# Fitting a nanobody to the loops of a DUF1540 protein

A site made of loops poses a mixed chemical problem: a binder must cover greasy side chains while finding hydrogen-bond partners for the exposed backbone between them. Here that site belongs to a bacterial DUF1540 domain-containing protein.

Target sequence: MAQTMPKIKVCDVTDCAYNNEKICHAMAITVGDSHPTCDTFTNSSQKAGVSEITGGVGACKVDSCKFNQSLECSAPDIQVTIHKDHACCKTFTER

Starting nanobody: EVQLVESGGGLVQPGGSLRLSCAASGFTLSNYNTAWYRQAPGKGRELVAGINPYGRTFYADSVKGRFTISRDNAKNTLYLQMNSLRPEDTAVYYCAADVREYKYGPPIVHWGQGTLVTVSS

Structures and outcomes alike are computed rather than measured, so each shift in binding reflects how a model judges the predicted interface.

Residues belong to the binder unless marked as the target's. Initially, the binder's CDR3 loop meets target Y18, T42 and V50, CDR2 lies against target M5 and G58, and CDR1 touches target M27. Framework residues also reach target V50 and E52. Each mutant is built from and compared with the template, the best design so far.

## R100Y/V109Y

The R100Y/V109Y mutant is predicted to engage the target far less strongly than the template. In CDR3, R100 hydrogen-bonds to target Y18, T42 and the T40 backbone, while V109 rests on target G49 and V50. Tyrosine cannot reproduce arginine's spread of donors and may crowd valine's place, but the mutant has no reliable pose to check.

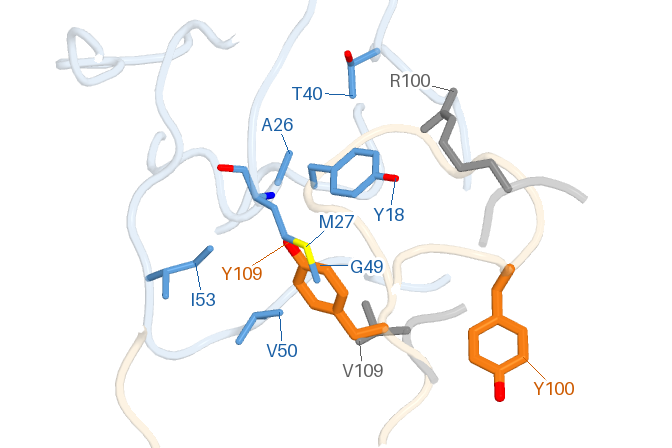
R100Y/V109Y overlaid on the template's pose near target Y18, T40 and V50, with old side chains gray, new ones orange and target residues blue. Throughout, dashed lines are the polar contacts of just the one model drawn; the text follows the consensus of the predictions, so the two can differ.

## A96M/P106T

For A96M/P106T, the computed effect on binding is strongly unfavorable. In CDR3, A96 grazes target M27 and P106 lies against target Q46. The model cannot place the mutant confidently. Methionine may be too bulky, or losing proline may loosen the loop.

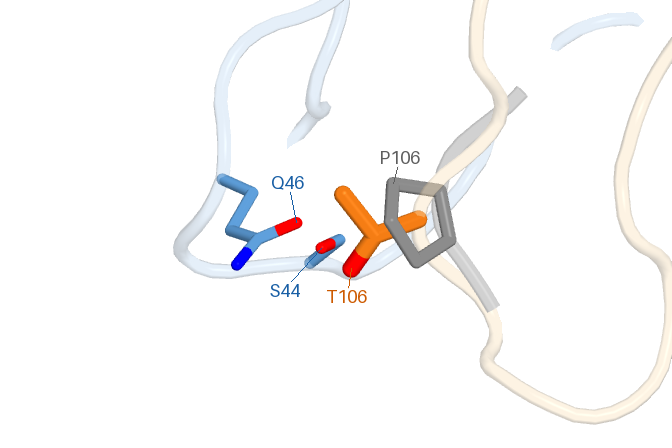
P106T overlaid on the template's pose, beside target S44 and Q46.

## P53E/Y59V

The P53E/Y59V mutant's predicted grip is tighter than before. Neither original CDR2 residue makes steady contact. Now E53 brushes target T30, while V59 packs against target A2 and forms a backbone-to-backbone hydrogen bond with target Q3. Valine favors an extended backbone, which may encourage that pairing. Both changes enter the template.

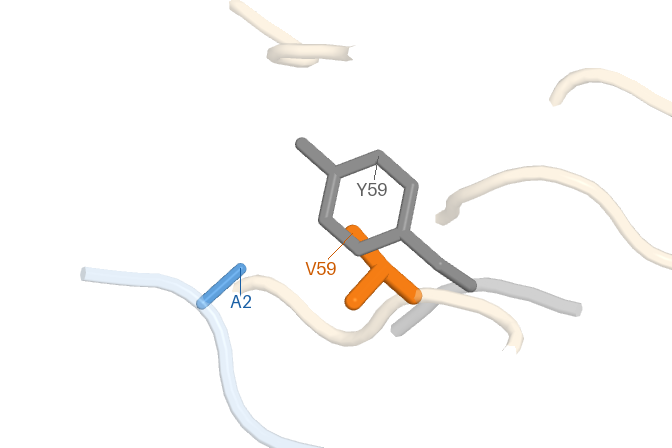
Y59V beside target A2.

## N52F/T57K

The model estimates that N52F/T57K greatly boosts binding. In CDR2, N52 hydrogen-bonds to the backbone of target G58, whereas F52 packs against target M5, M27, A28 and G58. Flexible methionines fit well around aromatic rings, a plausible source of the gain. K57 only grazes target Q3, much as T57 does, though its contribution is not isolated.

Nearby, A35 gains packing with target M27 as N33 loses it, and E53 gains a hydrogen bond to target T30. Both changes are carried forward.

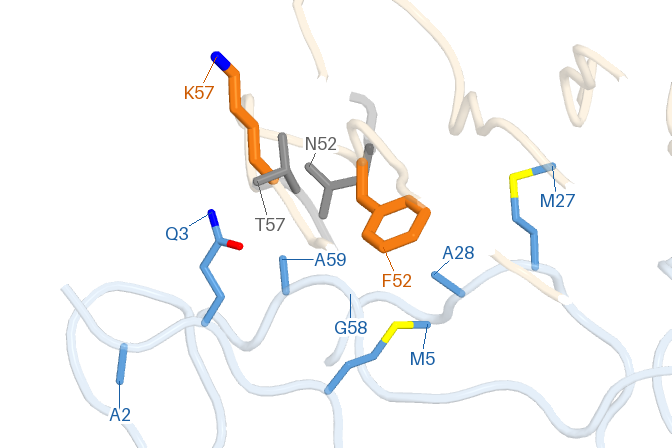
N52F/T57K among target Q3, M5, M27, A28 and G58.

## R100H/V109S

R100H/V109S is worth a look, because it sharply impairs predicted binding. No dependable pose emerges. Histidine probably lacks the reach for R100's hydrogen bonds to target Y18, T40 and T42, and serine offers target V50 less nonpolar surface than valine does.

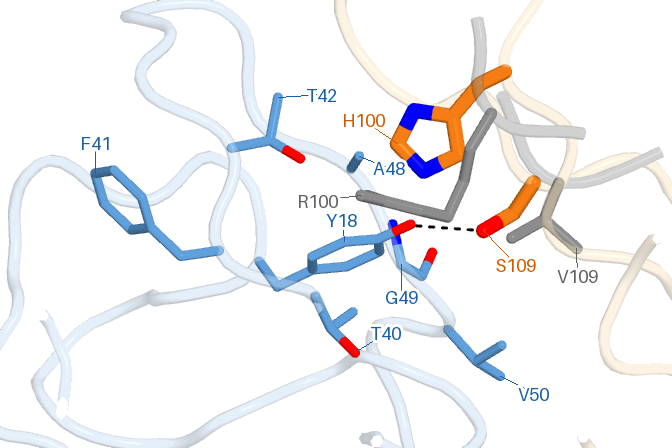
R100H/V109S with target Y18, T40, T42, G49 and V50.

## F52I/D98P

In the model, F52I/D98P engages the target much more weakly than the template, and its placement is uncertain. Isoleucine removes the ring contacting target M5 and M27. Proline cannot make D98's side-chain hydrogen bond to target Y18 and may distort CDR3. Either could explain the loss.

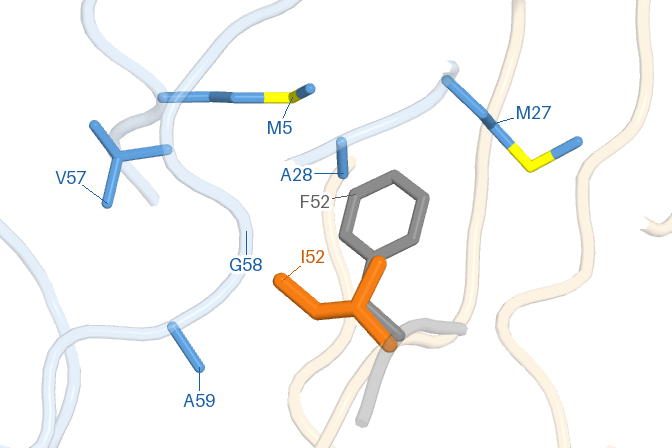
F52I overlaid on the template's pose, near target M5, M27 and A28.

## S30D/N31T/R56Y

The predicted verdict on S30D/N31T/R56Y is neutral. Neither CDR1 position makes steady contact, before or after. In CDR2, R56 forms a salt bridge with target E72 and hydrogen-bonds to the backbone of target T4, V57 and G58. Y56 instead packs against target M5, G58 and E72, perhaps an even trade of polar bonds for buried surface. The template stays.

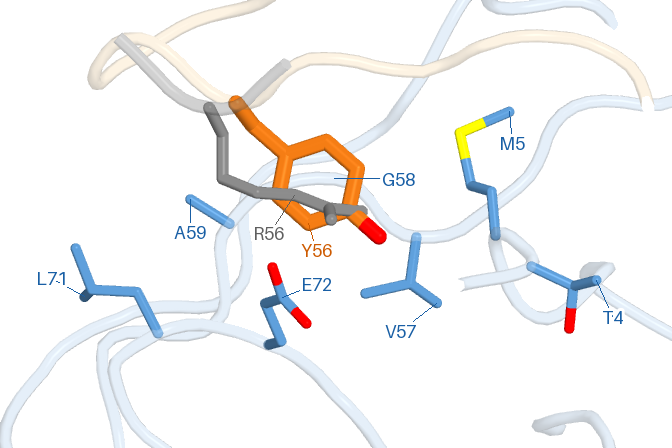
R56Y among target T4, M5, G58 and E72.

## A35K/R100Y/P106A

With A35K/R100Y/P106A, the modelled grip is far looser than before. Lysine brings bulk and charge to where CDR1's A35 meets target M27, while CDR3 loses both the arginine bonded to target Y18 and the proline against target Q46. Without a trustworthy pose, all three changes remain suspects.

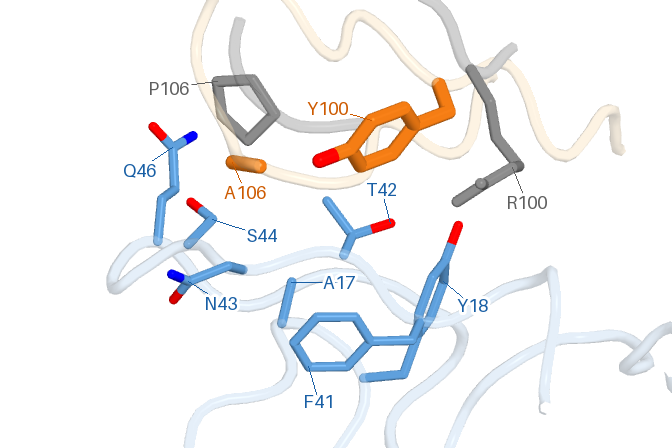
R100Y/P106A overlaid on the template's pose, near target Y18, T42 and Q46.

## Y54R/F58N

The model estimates that Y54R/F58N greatly diminishes binding. In CDR2, Y54 packs against and hydrogen-bonds to target K61, whereas R54 lies against target L71, possibly repelled by the lysine's like charge. N58 still meets target M5, but a small amide probably covers methionine less well than a ring.

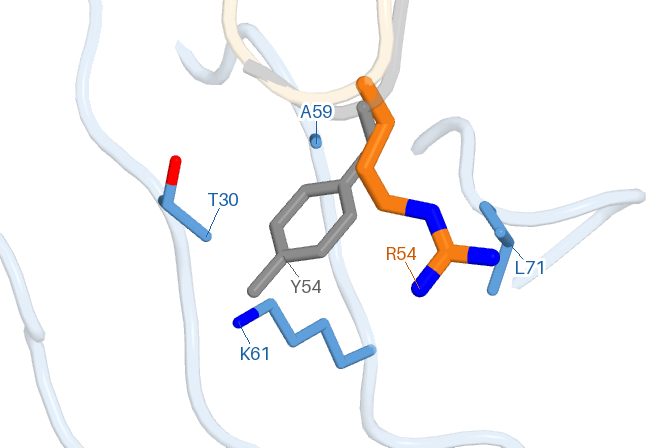
Y54R with target K61 and L71.

## Y102T/K103D

Y102T/K103D merits attention, because it leaves predicted binding about where it is. These CDR3 positions make no lasting contact in either version, which may explain why even a charge reversal is tolerated. Neither change is kept.

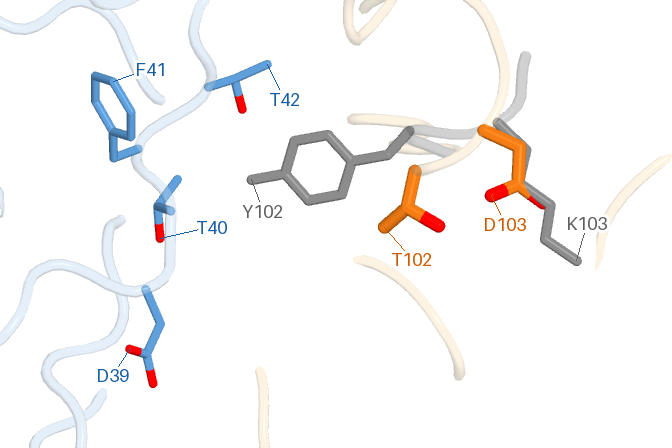
Y102T/K103D with target D39, T40, F41 and T42.

## T34D/E53D

The T34D/E53D mutant is expected to engage the target far less strongly than the template. CDR1's T34 only skims target M27, and E53 hydrogen-bonds to target T30. A charge at 34 may disturb local folding, and the shorter acid at 53 may fall short of its partner, but the pose is too uncertain to tell.

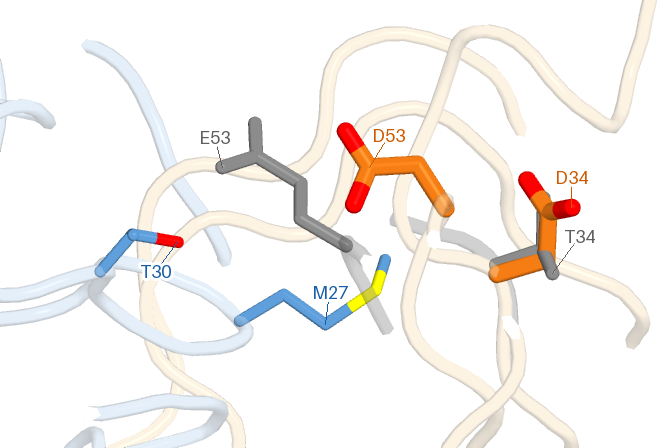
T34D/E53D overlaid on the template's pose, beside target M27 and T30.

## F58Y/D98Y/R100N

For F58Y/D98Y/R100N, the computed call is strongly unfavorable, with no convincing pose. D98 and R100 both hydrogen-bond to target Y18, so replacing them together plausibly dismantles that polar cluster. The effect of adding a hydroxyl to F58, which rests on target M5, cannot be separated here.

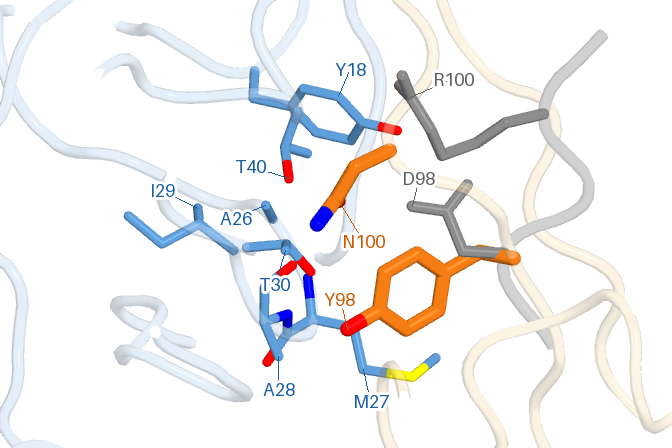
D98Y/R100N overlaid on the template's pose, near target Y18, M27 and T40.

## F52N/E53Q

The F52N/E53Q mutant's predicted hold is looser than before. N52 gives up the ring's packing against target M5, M27 and A28 and only brushes target T30, G58 and A59. Q53 loses the hydrogen bond to target T30. This supports a role for F52, although the two losses are confounded.

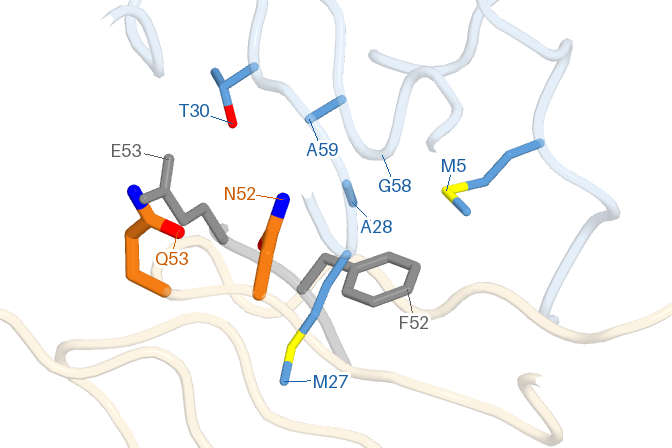
F52N/E53Q among target M5, M27, T30 and G58.

## A97N/R100L

By the model's estimate, A97N/R100L weakens binding severely, leaving the pose unresolved. CDR3's A97 has only glancing contact with target M27, though asparagine might fit poorly there. Leucine's side chain has no donors for target Y18, T40 or T42, so losing R100 is again a likely cause.

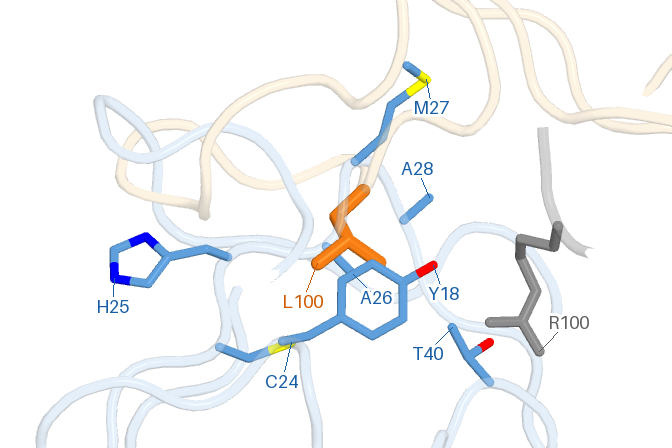
R100L overlaid on the template's pose, near target Y18, M27 and T40.

## D98E/Y102T

D98E/Y102T deserves a look, because it greatly impairs computed binding. D98 packs against and hydrogen-bonds to target Y18, whereas E98 turns to target M27 and its backbone. Position 102 still makes no steady contact, and Y102T is tolerated alongside K103D. The likelier cause is therefore D98E, which keeps the charge but adds one methylene.

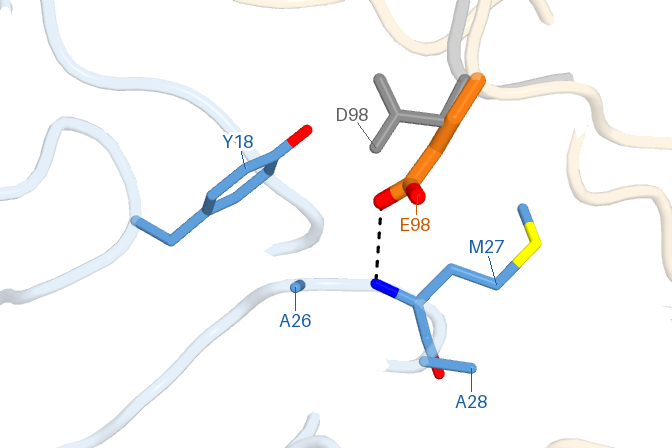
D98E beside target Y18 and M27.

## Y54T/F58L

The Y54T/F58L mutant is predicted to bind far less strongly than the template. T54 rests on target A59, without tyrosine's hydrogen bond and packing to target K61. L58 scarcely reaches target M5, which F58 covers. Smaller side chains seem unable to span these gaps.

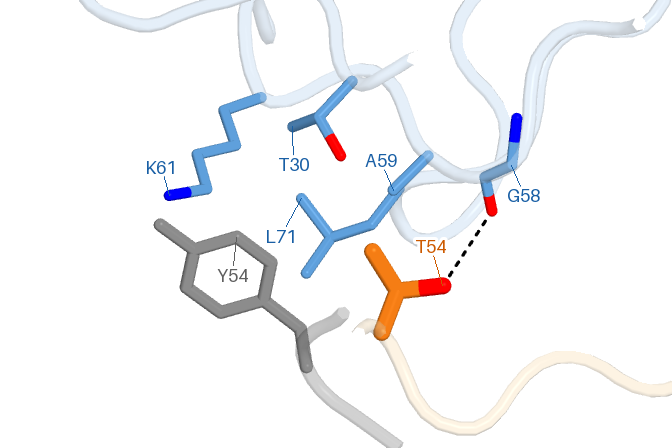
Y54T with target A59 and K61.

## E53L/P107L

The predicted effect of E53L/P107L is unfavorable. L53 cannot keep the hydrogen bond to target T30. In CDR3, P107 nestles against target Y18, T42 and A48, whereas L107 offers just a backbone hydrogen bond to target Y18. P106 takes over some of that packing, perhaps cushioning the loss.

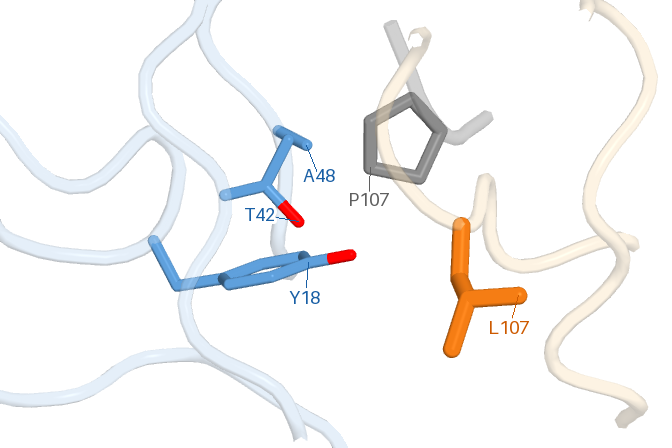
P107L with target Y18, T42 and A48.

## A35L/E53L/P107L

With A35L/E53L/P107L, the computed grip is far looser than the template's, and no reliable pose remains. The contacts of E53 with target T30 and P107 with target Y18 are again at stake. Only A35L distinguishes this from the previous mutant, so the steeper fall suggests little room beside target M27, even for a nonpolar side chain.

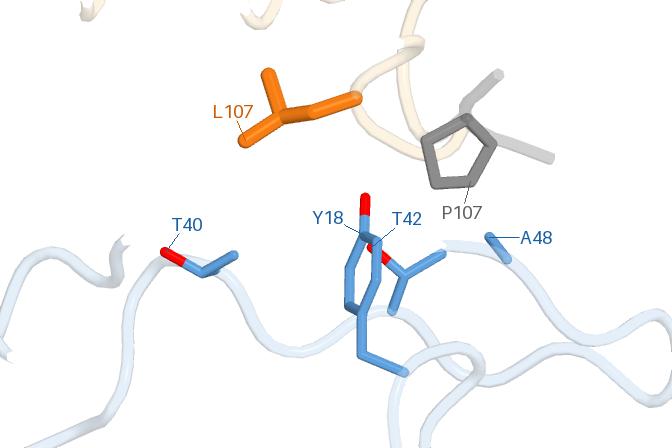
P107L near target Y18, T40, T42 and A48.

## S30D/R56Y/F58Y

The model estimates that S30D/R56Y/F58Y boosts binding. D30 stays off the interface. Y56 gives up arginine's salt bridge but keeps a hydrogen bond to the backbone of target T4 and packs across target Q3, T4, G58, A59 and E72. Y58 retains the packing against target M5, and K57 gains a backbone pairing with target Q3.

Because S30D/N31T/R56Y is neutral, F58Y may help seat this stretch of CDR2, although the absence of N31T could also matter. All three changes are kept.

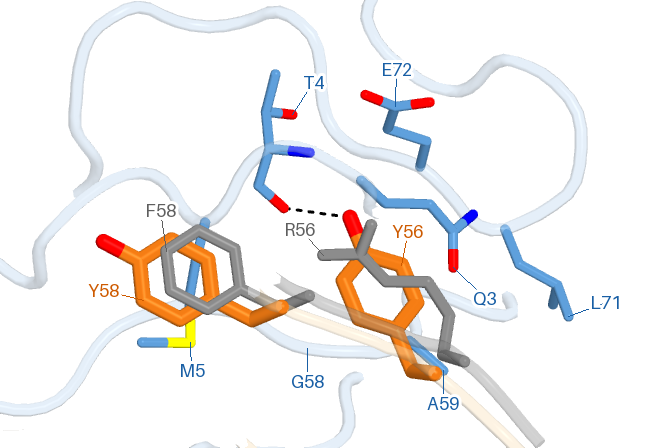
R56Y/F58Y among target Q3, T4, M5, G58 and E72.

## What this target wants from a binder

The best design carries S30D/N52F/P53E/R56Y/T57K/F58Y/Y59V. Its interface is confidently modelled, and its predicted binding is far better than the starting nanobody's.

Final sequence: EVQLVESGGGLVQPGGSLRLSCAASGFTLDNYNTAWYRQAPGKGRELVAGIFEYGYKYVADSVKGRFTISRDNAKNTLYLQMNSLRPEDTAVYYCAADVREYKYGPPIVHWGQGTLVTVSS

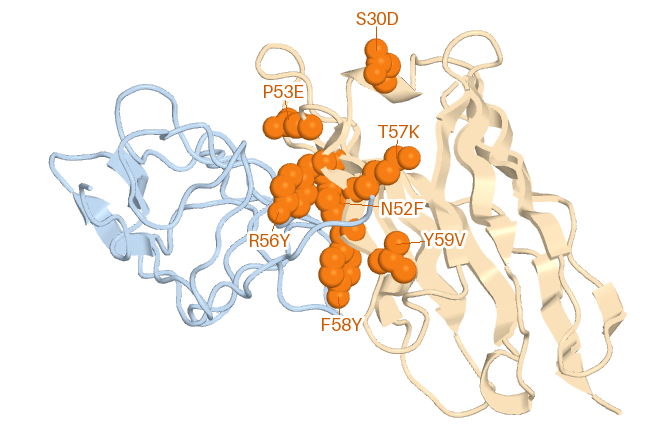
The whole final complex, with the target pale blue, the binder pale orange and side chains that differ from the start as orange spheres.

The predictions favor an aromatic CDR2: F52 against target M5 and M27, Y54 at target K61, Y56 across target T4, G58 and E72, and Y58 on target M5. Hydrogen bonds accompany the rings, from E53 to target T30 and from the binder's backbone to target Q3.

In CDR3, they favor precise geometry around target Y18, with a short acid at 98, arginine at 100 and proline at 107. Nonpolar surfaces from Y37, V109 and W111 cover target V50. Since changes come in groups, most single-residue preferences remain inferences.

The predictions argue against adding bulk at 35, removing the CDR2 rings, lengthening D98 or replacing R100. Positions 30, 31, 102 and 103, which lack steady target contact, appear the most tolerant of change.